# Mutating a helical minibinder against a Bacteroidota AhpC/TSA protein

The target is a Bacteroidota protein containing an alkyl hydroperoxide reductase subunit C/thiol-specific antioxidant (AhpC/TSA) domain, and the sequence may cover only that domain. Its site combines a largely hydrophobic helical surface with loops bearing charged side chains and exposed backbone.

Target sequence: MKLVSGQKAPLFVTKDIFGNIIDLSQIENQKIILSFFRYAECPMCNVQIAKIMLQKENFAKHNLKLITVFESSEESLKASIYDRHSFDFVIIADRNRELYTLYGVHPSWFKTIRTFSLKAIQNLKLAFKNEFKIMGRVEGTINQIPADFLIGKDKQIEIAHYGNSVIDHYPLEKLLN

Starting binder, 66 residues: SREEAEQIIARYIDKILYYAVSGDKEKAIKAIEDFIEFLESVSDEYGEETRQLAEAMKQLLKELQQ

Backbone model:
Amino acid sequence: MKLVSGQKAPLFVTKDIFGNIIDLSQIENQKIILSFFRYAECPMCNVQIAKIMLQKENFAKHNLKLITVFESSEESLKASIYDRHSFDFVIIADRNRELYTLYGVHPSWFKTIRTFSLKAIQNLKLAFKNEFKIMGRVEGTINQIPADFLIGKDKQIEIAHYGNSVIDHYPLEKLLN
Amino acid sequence: SREEAEQIIARYIDKILYYAVSGDKEKAIKAIEDFIEFLESVSDEYGEETRQLAEAMKQLLKELQQ
């Protein structure tokens, strides 16, 4: 079931890849960006992570807490996301897809195929290093589609973005206004 | 097997997207050509989604070559 703006965000308690408790209800005085990715070694996920790191100061400036969710092992996320990018935002390994299910974030073959028929790639002009590995094993649902949520201080959803392709995350500049 | 085919599909999807974004036109074209060949080799087994994906890849190939 897709979530909508104005709805109460589903609450959860989990642990990040380092064992720190992440309790959505206990995050006070900050808006939260909850971002669902595909898996740790996905090259386009790593491109998005690099884009986030370019904007790192703006998250702090706007008092935004970023929580990222992947269908991958802690070991893979430590290597591919944390170590590779010095990515020190929250990283959750959701191997059982509990958070994906809770937020209605689902795989889609239609949207996977749509990735190649929409010319979305033309609009993704990225100046990134071309050294991301693309030889890794897929650790998740191969047709998983990204999603992003902006959650207000009152724990209501302000933005619910369910991606329309495997590369469709909500534009960072719109979250960081 | 089905699981093996899905892994191969996922790796081609990722490879093609990465090469296209990074501007490596020659590697993107080769990967697309190889992916089309693979998809056609398994299309009877996996049905309409693989056929639609192969058609999307052929269109992308055409755009990259002119």

The binder lay across the site mainly through helix 1, with help from helix 3. Each design was made from, and compared with, the best one so far, called the reference. However plausible they sound, all the structures and binding effects here were computed, not measured.

## E63→K

Against the target, the E63→K variant was predicted to perform worse than the reference. Binder E63, in helix 3, had no stable target contact, and the mutant could not be placed reliably. The contacts don't explain this, though repulsion from nearby target K119 is conceivable.

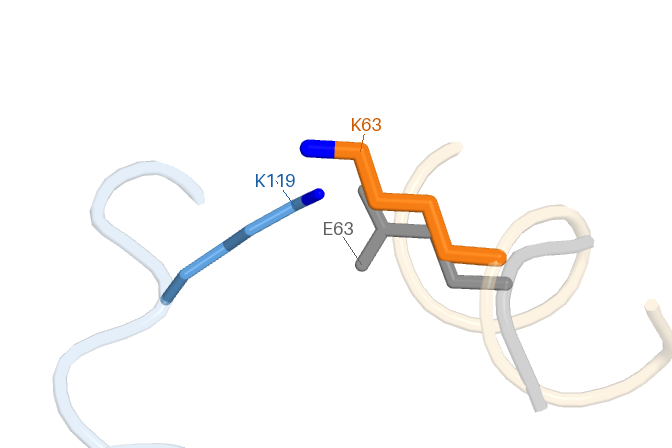
E63→K laid onto the earlier pose near target K119, with the old side chain gray, the new one orange and target residues blue. Throughout, dashed lines are the polar contacts of just the one model drawn; some don't hold up in repeat predictions, and the text doesn't count them.

## Q7→E/A20→I

Honestly, the Q7→E/A20→I mutant looked like a wash in the predictions. In helix 1, Q7 had rested against target R137 and hydrogen-bonded to the V138 backbone, whereas glutamate only leaned on V138. Binder E3 also lost its salt bridge to R137. Meanwhile, isoleucine settled against target I121, which A20 had only grazed, so a gain may have offset a loss.

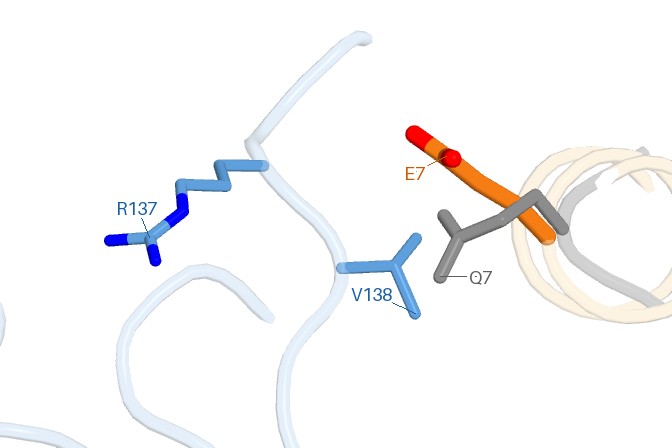
Q7→E beside target R137 and V138.

## A20→V

My guess from the modelling is that A20→V greatly strengthened binding. Valine turned the glancing contact with target I121 into real packing, although binder I9 came off target W109. A slightly larger hydrophobic side chain probably filled a gap, as isoleucine may also have done alongside Q7→E. This became the reference.

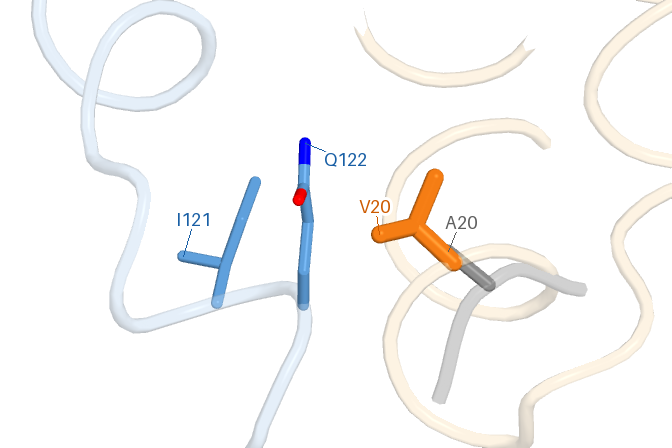
A20→V beside target I121 and Q122.

## E6→R/R11→E

The E6→R/R11→E variant was predicted to perform far worse than the reference. Arginine at 6 kept the contact with target I142, but glutamate at 11 lost R11's light touch on the I134–G136 loop. The binder shifted, bringing A10 and I13 onto target M135, while E3 lost R137 and Q7 lost both R137 and V138. Either charge reversal could have been responsible.

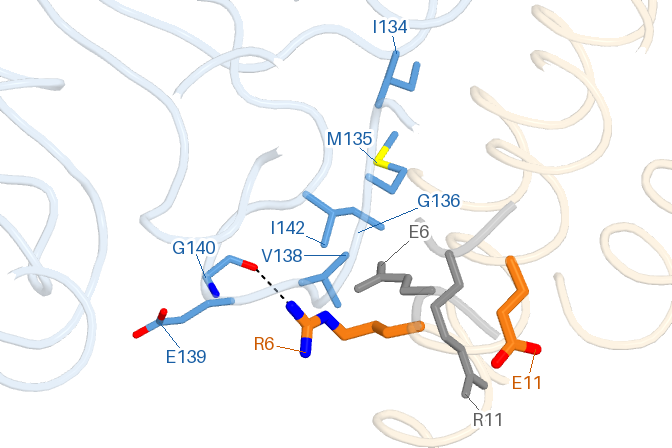
E6→R/R11→E beside target I134–G136, V138–G140 and I142.

## I13→V/V21→L

The I13→V/V21→L mutant looked like a big step backward in the models. Both sit in helix 1, where the smaller residue at 13 still touched target F116. Leucine at 21 kept M44, added I121, L124 and I167, and made a backbone hydrogen bond with L126. Those extra contacts don't explain the loss; crowding at 21 or thinner packing at 13 might.

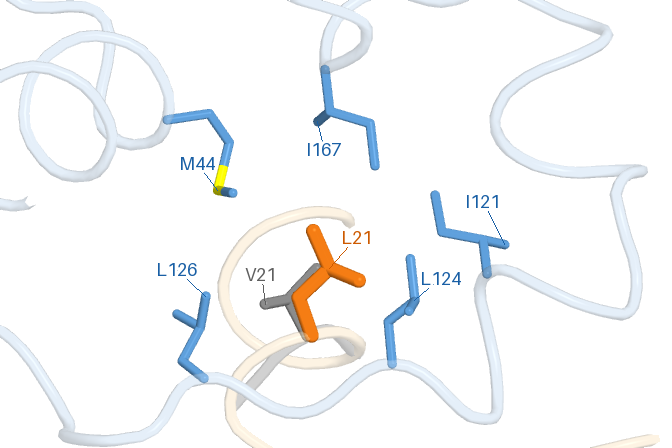
V21→L among target M44, I121, L124, L126 and I167.

## E3→L/D14→V

I would expect from the predictions that E3→L/D14→V greatly weakened binding. Binder E3 had paired with target R137, while D14 formed a salt bridge with R38, hydrogen-bonded to Y39 and lay against P43. Hydrophobic replacements cannot make those polar interactions, and no dependable pose emerged. This design couldn't separate the two mutations.

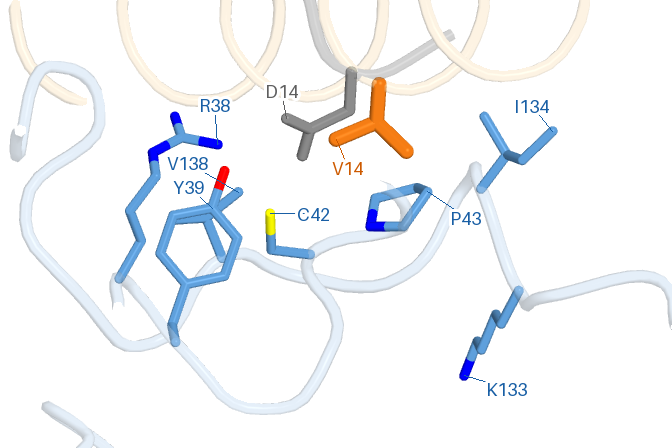
D14→V laid onto the earlier pose, with target residues including R38, Y39 and P43.

## S22→T

Against the target, S22→T was computed to be on par with the reference and was not kept. Serine and threonine both just brushed target L126, so the extra methyl apparently found little to do. The salt bridge from binder E3 to target R137 disappeared, suggesting that it was dispensable.

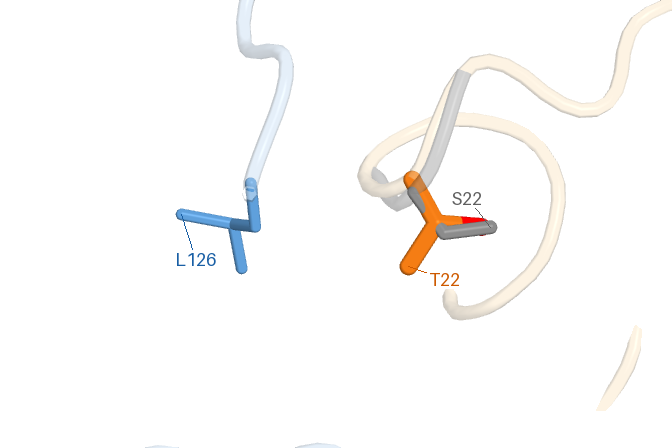
S22→T beside target L126.

## A56→L

Honestly, A56→L looked like a step backward in the predictions. In helix 3, alanine had scarcely reached target I113, while leucine pressed against W109, F110 and I113. The binder shifted, however: A10 and I13 met target M135, but E3 and Q7 lost R137, and E6 lost I142. The added bulk probably levered helix 1 out of its preferred position.

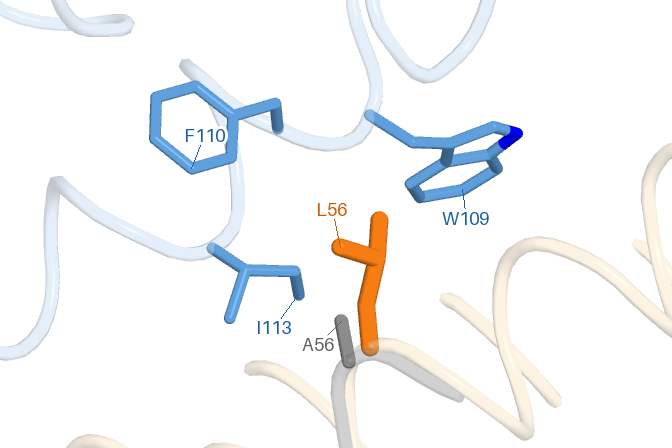
A56→L beside target W109, F110 and I113, with the old binder laid onto the new pose.

## D14→Y/Y19→M

My reading of the models is that D14→Y/Y19→M weakened binding severely. The variant had no trustworthy pose. Binder Y19 had lacked any lasting target contact, so suspicion fell on position 14, where a bulky neutral ring replaced the carboxylate paired with target R38.

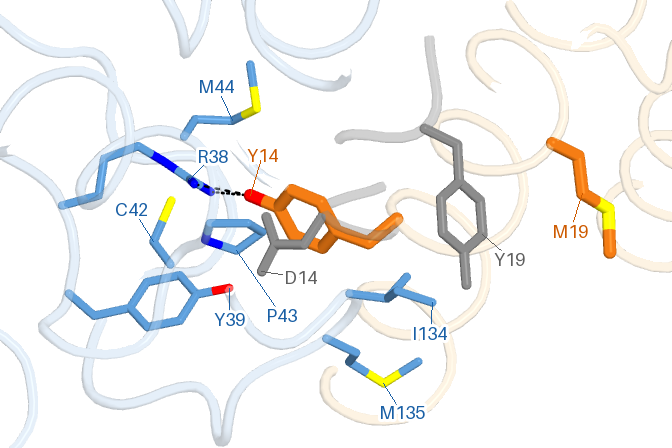
D14→Y/Y19→M with target residues including R38, Y39, P43 and I134.

## D14→E

The D14→E variant was predicted to perform far worse than the reference. Glutamate kept the charge and added just one methylene, yet the binder could no longer be positioned with confidence. I infer that target R38, Y39 and P43 called for aspartate's short reach as well as its charge, which also fits the valine and tyrosine designs.

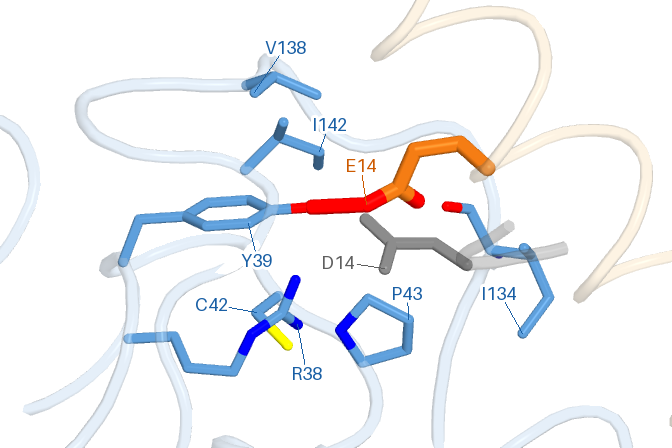
D14→E with target residues including R38, Y39 and P43.

## A5→D/I13→M

The A5→D/I13→M mutant looked like an improvement in the models. Binder position 5 made no consistent target contact as either residue. At 13, isoleucine had touched F116, while the longer, flexible methionine reached target W109 and T112 as well. That better fit against an aromatic patch is the likelier cause, though neither mutation was tested alone. Both joined V20 in the new reference.

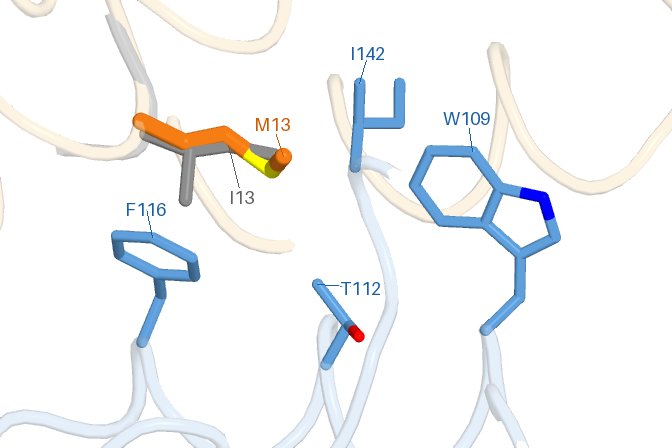
I13→M among target W109, T112, F116 and I142.

## E49→W

My guess, going by the predictions, is that E49→W left binding about unchanged. This helix 3 position lay against target W109 before and after, so the large ring found no new partner. Elsewhere, binder R11 lost packing with I134, D14 with Y39, and Y18 with V47. The reference stayed as it was.

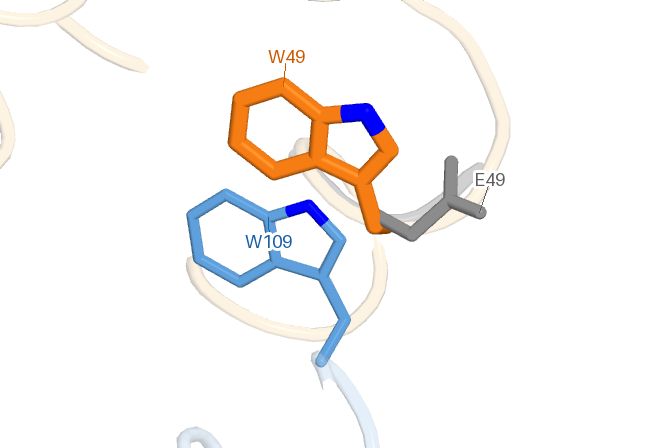
E49→W beside target W109.

## M57→N

Against the target, M57→N was predicted to perform on par with the reference and was not adopted. Asparagine still touched target F116 from helix 3, despite being shorter and polar. Binder M13 gained I142 and L60 gained S117, while R11 lost I134. Position 57 apparently didn't need a strongly hydrophobic side chain.

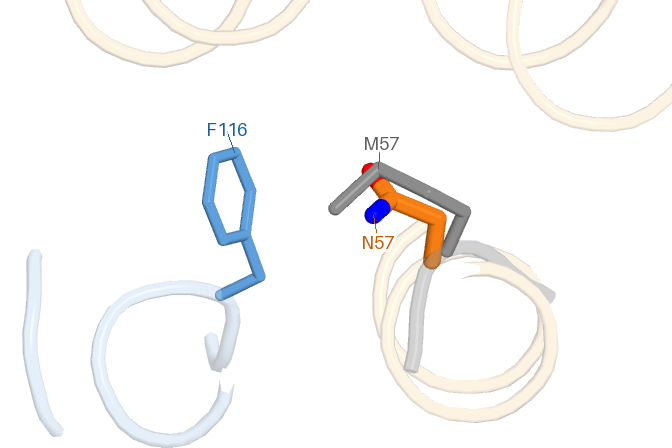
M57→N beside target F116.

## Q7→K/K25→I

Honestly, the modelled Q7→K/K25→I mutant looked like a step backward. Binder position 25, in helix 2, had no regular target contact either way. Lysine at 7 still touched target V138 but gave up the backbone hydrogen bond and the contact with R137. Binder Y18 gained I134, while R11 lost it and D14 lost its packing with Y39.

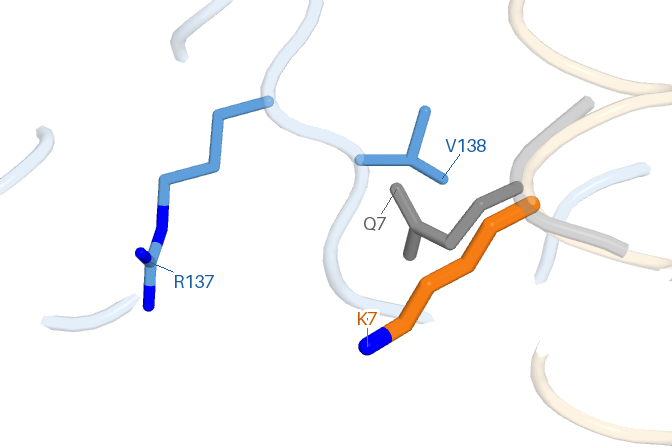
Q7→K beside target R137 and V138.

## D14→N/Y18→A

The predictions lead me to think that D14→N/Y18→A greatly weakened binding. Asparagine kept the hydrogen bond to target Y39 and the contact with P43, but not the R38 salt bridge. Alanine lost everything Y18 had provided: packing against P43, V47 and F132, and a hydrogen bond to the N130 backbone. Binder R11, M13 and V21 also shed contacts. Both mutations plausibly hurt, in unknown proportions.

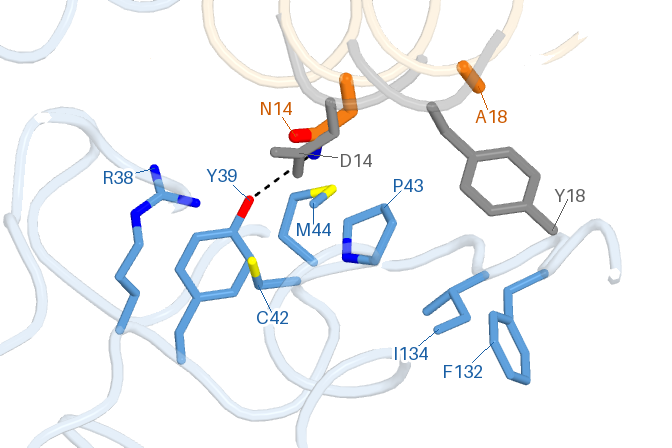
D14→N/Y18→A with target residues including R38, Y39, P43 and F132.

## Q7→K

On its own, Q7→K was predicted to perform worse than the reference, so the earlier loss didn't require K25→I. The V138 hydrogen bond and R137 contact vanished again. Binder Y18 and Y19 picked up target I134, while R11, M13 and D14 each lost some packing. Glutamate had forfeited the same interactions at 7 without a net loss, albeit alongside A20→I, so lysine's positive charge near R137 may have added to the cost.

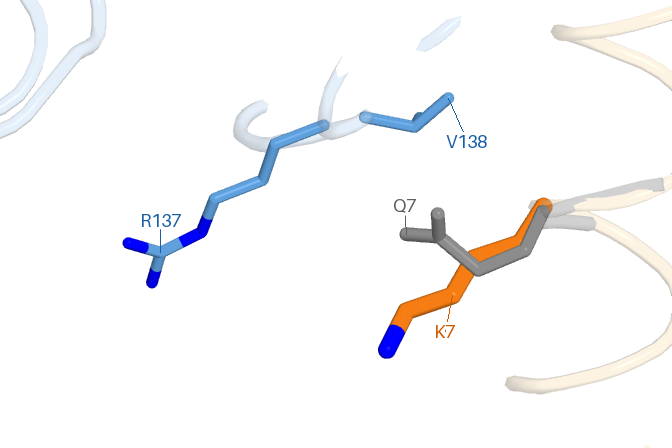
Q7→K as a single mutation beside target R137 and V138.

## The final design

The best design carried A5→D/I13→M/A20→V. It was predicted to bind far better than the starting binder, with a confidently modelled interface.

Final sequence: SREEDEQIIARYMDKILYYVVSGDKEKAIKAIEDFIEFLESVSDEYGEETRQLAEAMKQLLKELQQ

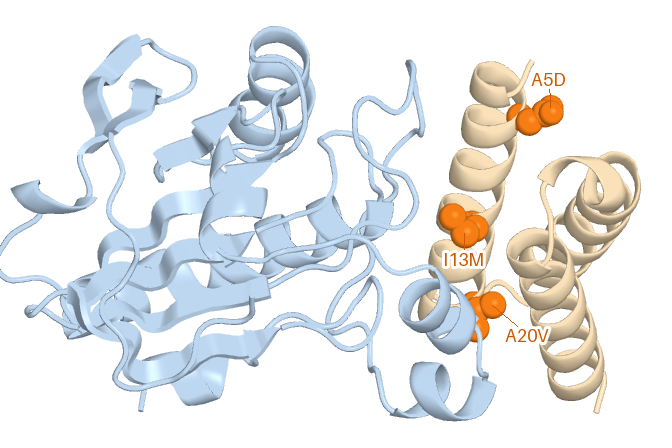
The whole final complex, with the target pale blue, the binder pale orange and side chains that differ from the start as orange spheres.

## What this target wants

The predictions favored a binder whose helix 1 combines a precise polar anchor with well-fitted hydrophobic side chains. Keep aspartate at binder position 14, facing target R38 and Y39: every design that replaced it fared far worse, even glutamate alone. Glutamine at 7 suited the V138 backbone, and R11 reached the M135 and G136 backbone in the final model.

For packing, the models favored valine at binder position 20 against target I121 and, probably, methionine at 13 against W109, T112 and F116. Y18 covered P43, V47 and F132, and V21 met M44, L124 and L126, though both were only changed alongside other mutations. L17, never mutated, sat centrally among M44, T115, F116, I121 and I167.

Binder positions 22, 49 and 57 tolerated the substitutions tried. The predictions argued against lysine at 7 or 63, leucine at 56, and the paired charge reversals at 6 and 11. Extra contacts alone were a poor guide, particularly when added bulk moved the binder.